# Side-chain changes in a nanobody against an ACT domain-containing protein

A glutamine at the end of a helix, its amide able both to donate and to accept hydrogen bonds, was the most distinctive residue of the site. It belonged to the target, an ACT domain-containing protein from Alphaproteobacteria, and the binder was a nanobody (VHH). All structures and outcomes below were computed, and remain plausible predictions that no measurement has checked.

Target sequence: MLTMLRAEGRVPQSATRVFPTVQTACFSVTADADPGMLSRVLGPVAKRGLVIDRVNALREEGADPVLLIDMQVSGLDDQGRDIVAAVLSQTVGVRSVLVCDKHAGRAA

Starting nanobody: QVQLQESGGGLVQPGGSLRLSCAASGDTSNFIIYGWYRQSPGKQRELVATINKNGRTSHVYSVKGRFTISRENAKNAWYLQMNSLKPEDTGVYYCHAIDEDLDMSWGQGTQVTVSS

The predicted pose of the binder on its target:
């Protein structure tokens, strides 16, 4: 368990220091394993002018190969997250979209 | 200036059916994606189904085979046919549309309650 911190080197300071409240949306996409697929999945976030925090793509082998894409995006409000999810659902080759918030737990 | 209005919600027993309708007023010529979201008590709003201008549909796995989205070009309307309803389908259902600028319009919501 982390009794202090985290990503940034935090030094306890006066009450004027504000911890960032970062909301990160996680999109879990299952898609056809084809050459253009990753680019098509990343596009809707780029169109909103946001830089993806993290993307992981894994090609599953087998009789029905798929591309599993997990991407994490900060800076989306609830409406933007809903828009990206709906756009992804209509992206050629996308089979499913699952969205959740990544919760950054902190002890003061 | 586009307004969306849902109808067709109500109380139904498990296994029953409902058909939700979304009617749009105003100029909808720039809409590219039409859909339905739902929100159950205490949960985040979730996407249920979408349809595009060409009729391609997408449904969340939990409703596949039970729910069908459709759209009527001539009436500025789209629909959600909900069959084999379960208590977990209870919630407020919102229609929405996304335009070519990726702006979203929402309806006011209609309550669907599935209980015995």

Numbering ran sequentially along each chain, with no antibody scheme. At the start, the binder's CDR2 loop surrounded that glutamine, target Q90, while CDR1, CDR3 and framework residues lay along the same helix. Each design was made from the running best, and its swaps were carried forward only if it improved on it.

## 1. Position 58

With S to N at position 58, in CDR2, predicted affinity was similar to that of the running best. Serine had rested against target S89. Asparagine kept that contact and hydrogen-bonded to the target backbone at S89, V94 and R95. Amides pair readily with exposed backbone, but these bonds brought no evident advantage here, and serine stayed.

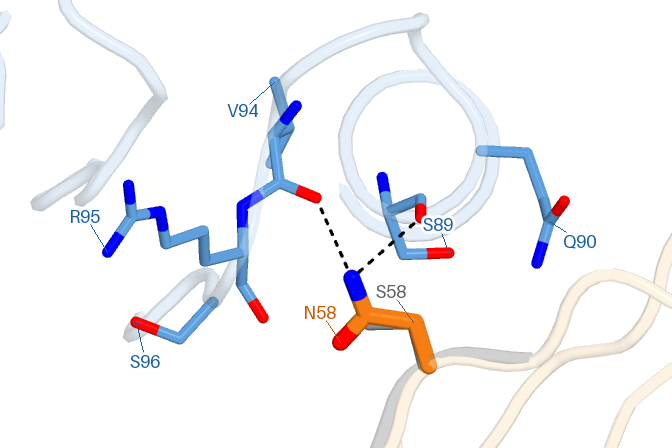
S to N at position 58 near target S89, V94 and R95, with the old binder laid onto the new pose, the old side chain gray, the new orange and target residues blue. Throughout, dashed lines are the polar contacts of just the one model drawn; some don't hold up in repeat predictions, and the text doesn't count them.

## 2. Position 32

With I to Y at position 32, in CDR1, the binder was expected to bind worse. Isoleucine had made no lasting contact with the target, and the tyrosine variant could not be placed reliably. The contacts offered no explanation, and the swap was dropped.

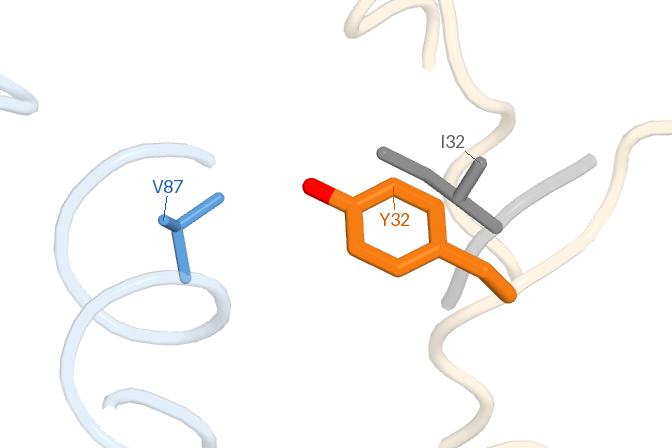
I to Y at position 32, with target V87.

## 3. Position 102

L to D at position 102, in CDR3, was a predicted gain for binding. Leucine had leaned against target K47, on a neighbouring helix, whereas aspartate formed a salt bridge with it. A carboxylate probably suited this spot because it answered the lysine's positive charge, which leucine could not. This design became the running best.

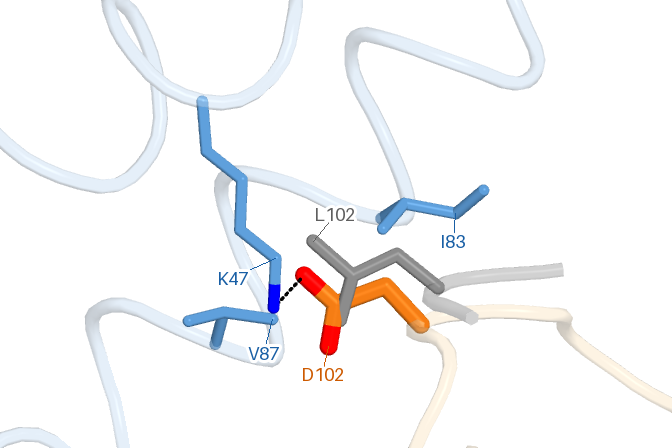
L to D at position 102, with target K47, I83 and V87.

## 4. Position 52

N to Q at position 52, in CDR2, gave a far lower predicted affinity. Asparagine had lain against target Q90 and hydrogen-bonded to it, but the glutamine variant had no dependable binding geometry. The extra methylene may have carried the amide past its partner.

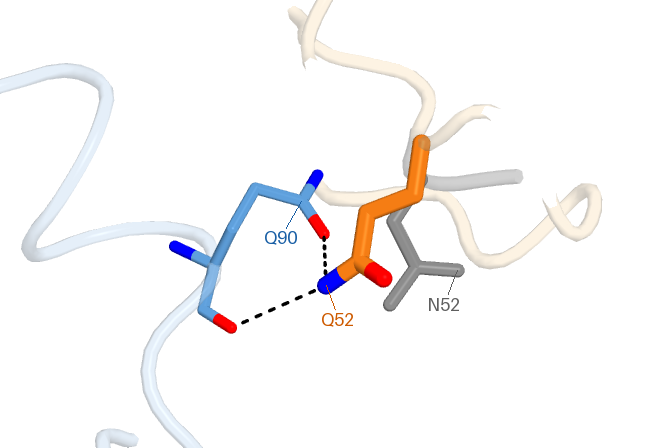
N to Q at position 52, with target Q90.

## 5. Position 52

After N to S at position 52, the modelled binder bound worse. Serine only grazed target Q90, losing asparagine's hydrogen bond and close fit. With both a longer and a shorter polar residue faring poorly, the position appeared to need a particular reach, and asparagine stayed.

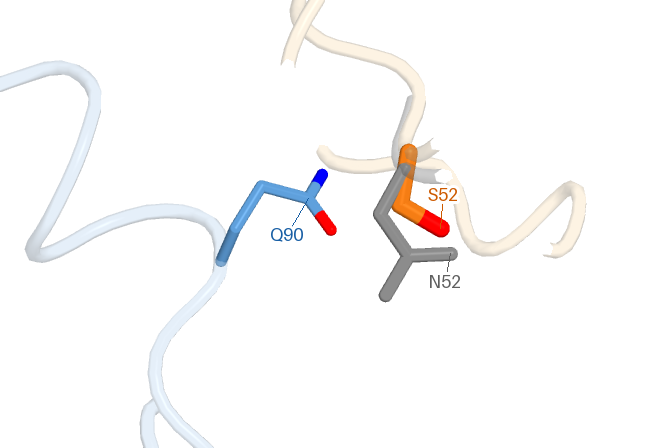
N to S at position 52, with target Q90.

## 6. Positions 33 and 58

I to L at position 33, in CDR1, with S to A at position 58, was a large predicted loss for binding. Binder I33 had fitted against target V87 and Q90, and binder S58 against target S89. The variant's placement was uncertain. Shifted branching or the missing hydroxyl could have been responsible, and both swaps were discarded.

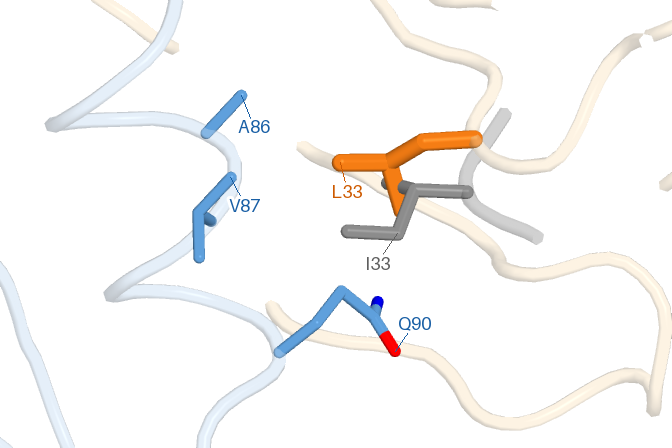
I to L at position 33, with target A86, V87 and Q90.

## 7. Positions 52 and 56

With N to T at position 52 and R to N at position 56, both in CDR2, computed affinity was far lower. Binder N52 and the backbone of binder R56 had each hydrogen-bonded to target Q90, and the variant yielded no trustworthy complex. The loss matched the earlier sensitivity of position 52, but could not be assigned to either swap.

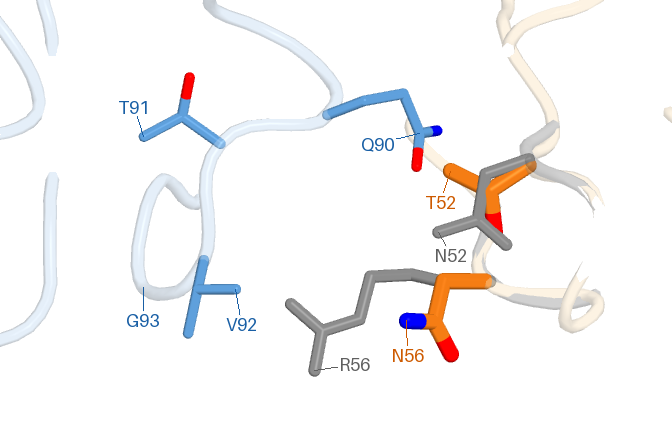
N to T at position 52 and R to N at position 56, laid onto the earlier design's pose, with target Q90, T91, V92 and G93.

## 8. Position 104

With M to I at position 104, in CDR3, the binder was expected to bind better. Methionine had contacted target D82 and I83. Isoleucine sat against target Q79 and I83, and binder I98 gained a contact with target A86. The shorter, branched side chain may have let CDR3 settle more snugly on the helix. This design became the running best.

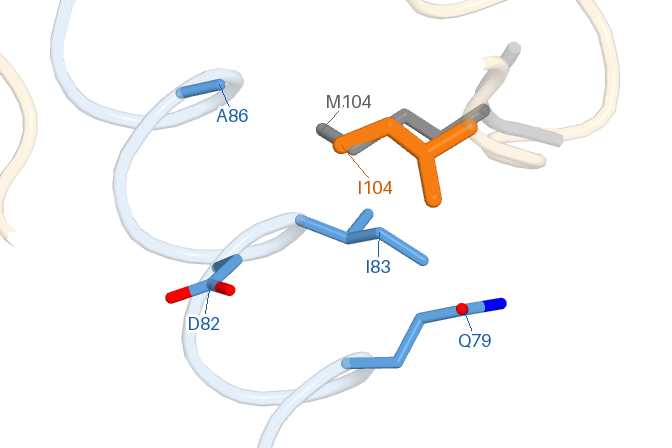
M to I at position 104, with target Q79, D82, I83 and A86.

## 9. Position 50

T to N at position 50, in CDR2, was a large loss for modelled binding. Both residues hydrogen-bonded to target S89 and Q90, and asparagine also bonded to the backbone of target A86. However, threonine's nonpolar contact with A86 disappeared, as did the bond from its own backbone to Q90. Binder L47 and I98 also lost contact with target A85 and A86, respectively. Threonine, which stayed, probably suited a spot that needed close packing as well as polarity.

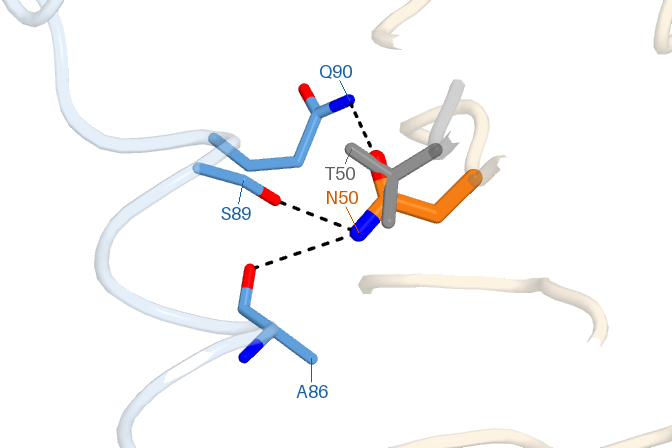
T to N at position 50, with target A86, S89 and Q90.

## 10. Position 58

S to G at position 58 lowered predicted affinity. Serine had rested against target S89, while glycine only skimmed target S89 and Q90. Removing the side chain probably left a gap and may have loosened the loop, and the swap was set aside.

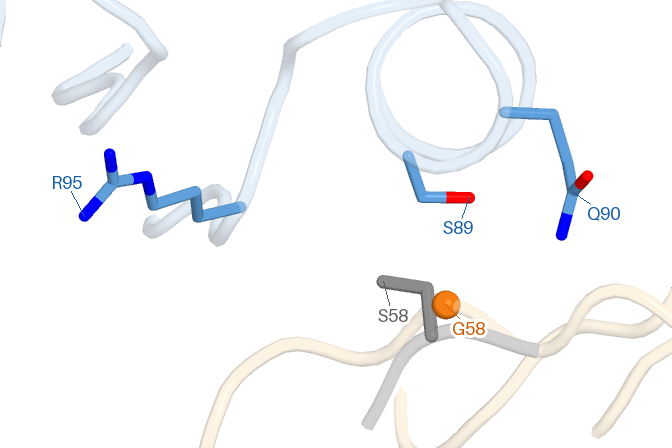
S to G at position 58, with target S89, Q90 and R95.

## 11. Positions 51 and 57

With I to L at position 51 and T to K at position 57, both in CDR2, the binder was predicted to bind worse. Both positions made only marginal contact with target Q90, before and after, but binder I98 lost its contact with target A86. An indirect shift in fit was possible, though neither swap could be singled out, and neither was kept.

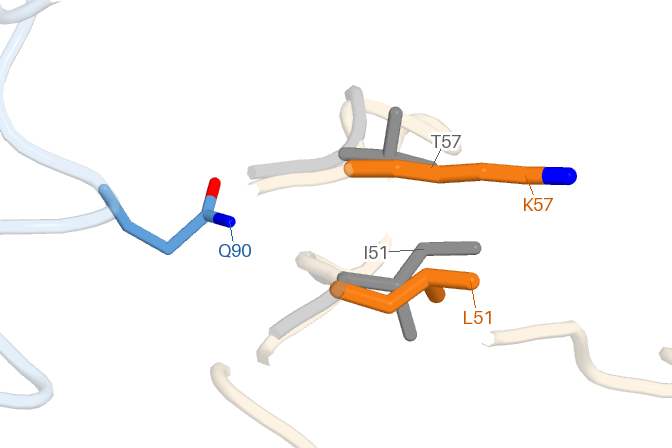
I to L at position 51 and T to K at position 57, with target Q90.

## 12. Position 30

N to S at position 30, in CDR1, was about neutral for predicted binding. Neither residue engaged the target consistently, which probably explained the tolerance. Framework Q44 of the binder gained a contact with target R81, but the running best stood.

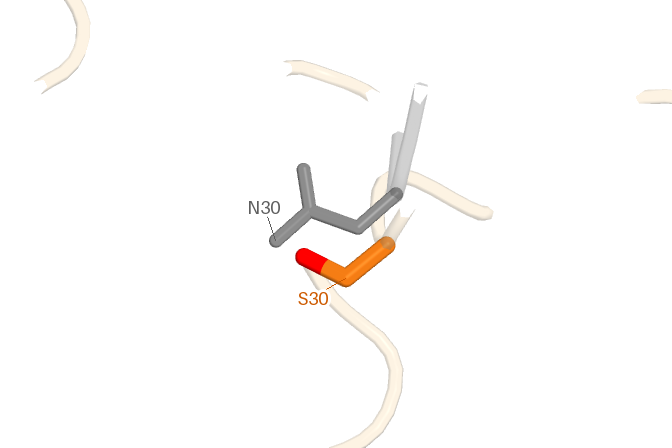
N to S at position 30, with no target residue near enough to draw.

## 13. Positions 32 and 58

I to Y at position 32, with S to N at position 58, gave a higher predicted affinity. Tyrosine brushed target V87, where isoleucine had made no lasting contact. Asparagine kept serine's contact with target S89 and added hydrogen bonds to the target backbone at S89 and R95.

Singly, the tyrosine had been unfavourable and the asparagine neutral, but those designs lacked binder D102 and I104. The gain could thus have reflected the pairing or the changed background. Both swaps entered the running best.

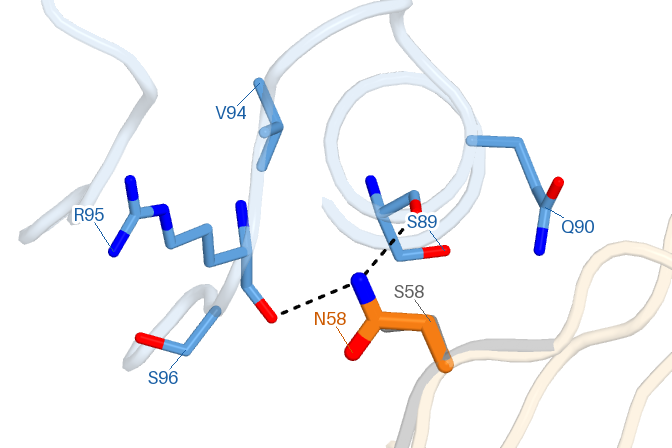
S to N at position 58, with target S89, Q90, V94, R95 and S96.

## 14. Position 102

With D to Y at position 102, the binder was expected to bind far worse. Tyrosine spread across target P44, K47, I83 and V87, and binder N58 gained a bond to the backbone of target V94, but the salt bridge with K47 was gone. Broader contact apparently could not replace the charge pairing, so aspartate stayed.

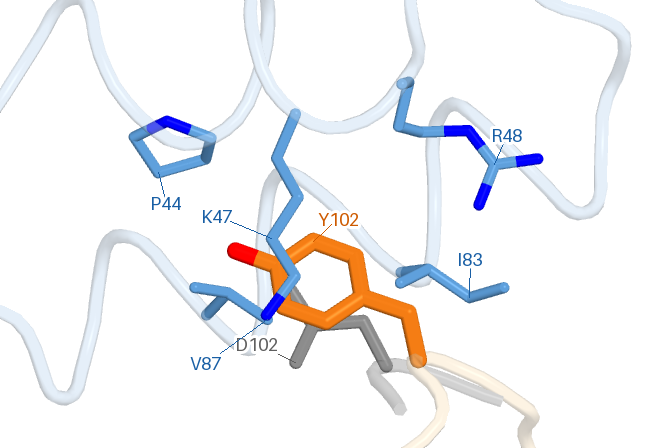
D to Y at position 102, with target P44, K47, R48, I83 and V87.

## 15. Positions 52 and 104

N to F at position 52, with I to L at position 104, was a large computed loss for binding. Binder N52 had hydrogen-bonded to target Q90, and binder I104 had lain against target Q79 and I83. No reliable arrangement emerged for the variant, which was discarded. A bulky ring lacking the amide was a plausible cause, but leucine's share remained unknown.

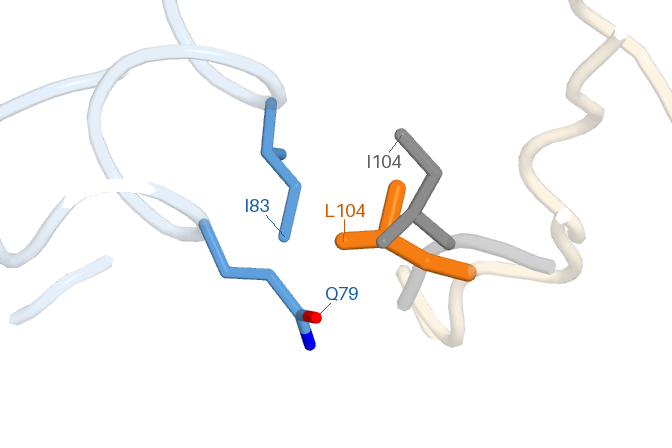
I to L at position 104, laid onto the earlier design's pose, with target Q79 and I83.

## 16. Position 34

Y to W at position 34, in CDR1, left predicted affinity similar. Neither ring kept up contact with the target, so the added bulk probably mattered little to the interface. Tyrosine stayed.

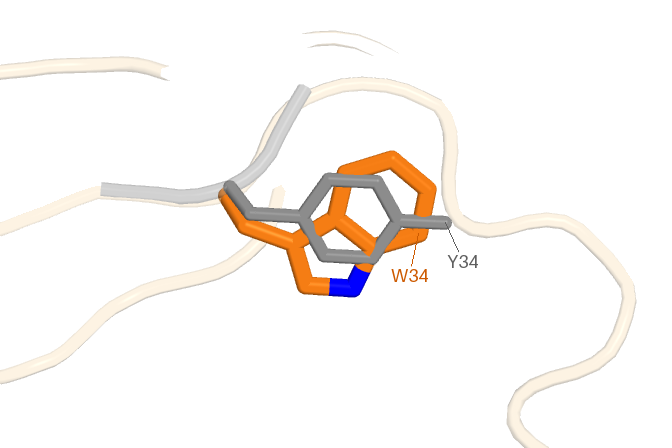
Y to W at position 34, with no target residue near enough to draw.

## 17. Position 58

After N to G at position 58, the modelled binder bound far worse. Asparagine's close contact with target S89 and its bonds to the target backbone at S89 and R95 gave way to faint contact with target S89 and Q90. Glycine had now fared worse than both serine and asparagine, suggesting that the position needed a side chain to reach the target.

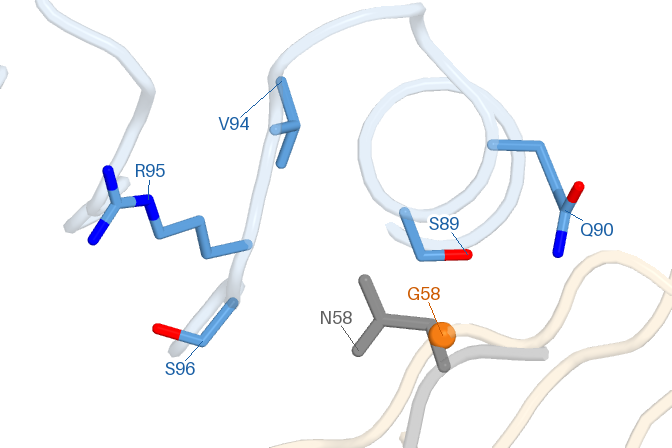
N to G at position 58, with target S89, Q90, V94, R95 and S96.

## 18. Positions 51 and 102

I to S at position 51, with D to L at position 102, was a large predicted loss for binding. Position 51 remained on the fringe of target Q90, while leucine gave up the salt bridge with target K47 and only grazed target I83 and V87. Binder N58 shifted a backbone partner from target R95 to V94, and binder I98 lost contact with target A86. The missing charge agreed with the other results at position 102, although serine may have contributed.

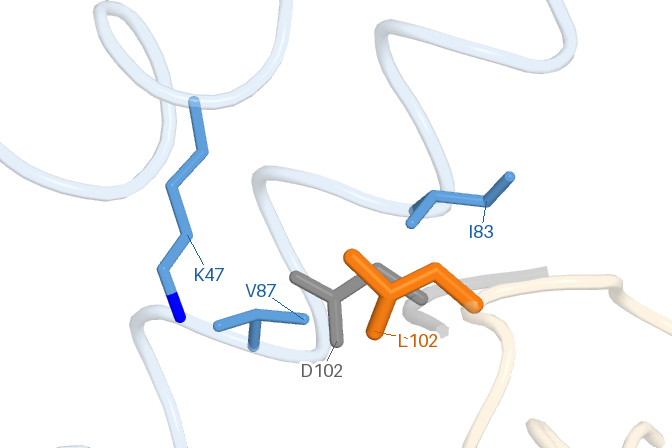
D to L at position 102, with target K47, I83 and V87.

## What the target wanted from a binder

The best design overall was design 13, carrying Y32, N58, D102 and I104. Its interface was modelled with confidence, and its predicted binding was far better than that of the start.

Final nanobody: QVQLQESGGGLVQPGGSLRLSCAASGDTSNFYIYGWYRQSPGKQRELVATINKNGRTNHVYSVKGRFTISRENAKNAWYLQMNSLKPEDTGVYYCHAIDEDDDISWGQGTQVTVSS

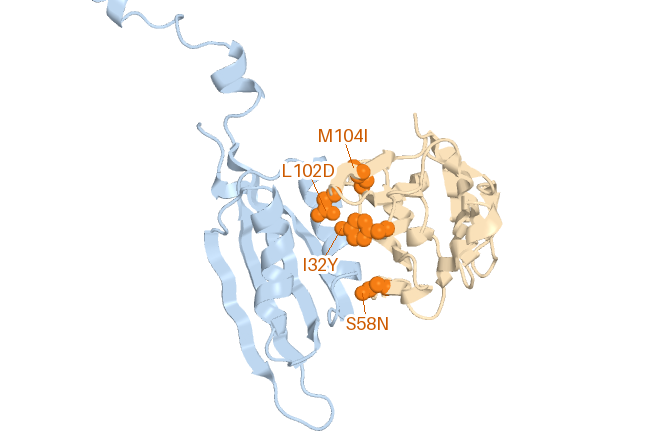
The whole final complex, with the target pale blue, the binder pale orange and side chains that differ from the start as orange spheres.

Around target Q90, the predictions favoured polar side chains of exact size: binder T50, which also fitted against target A86, and binder N52. Binder N58 reached the target backbone at S89 and R95, though it gave a gain only alongside Y32. In CDR3, they favoured a negative charge at position 102, facing target K47, and a compact hydrophobic isoleucine at position 104, against target Q79 and I83.

Other binder contacts were never tested singly. I33 and I98 covered the nonpolar surface around target V87, R56 hydrogen-bonded around target Q90, and framework Y37, R45 and W106 gathered at target D82, with R45 forming a salt bridge.

The predictions argued against replacing N52, or using asparagine at position 50, glycine at position 58 or leucine or tyrosine at position 102. Extra contacts counted for little when they came at the cost of a matched charge or a close fit.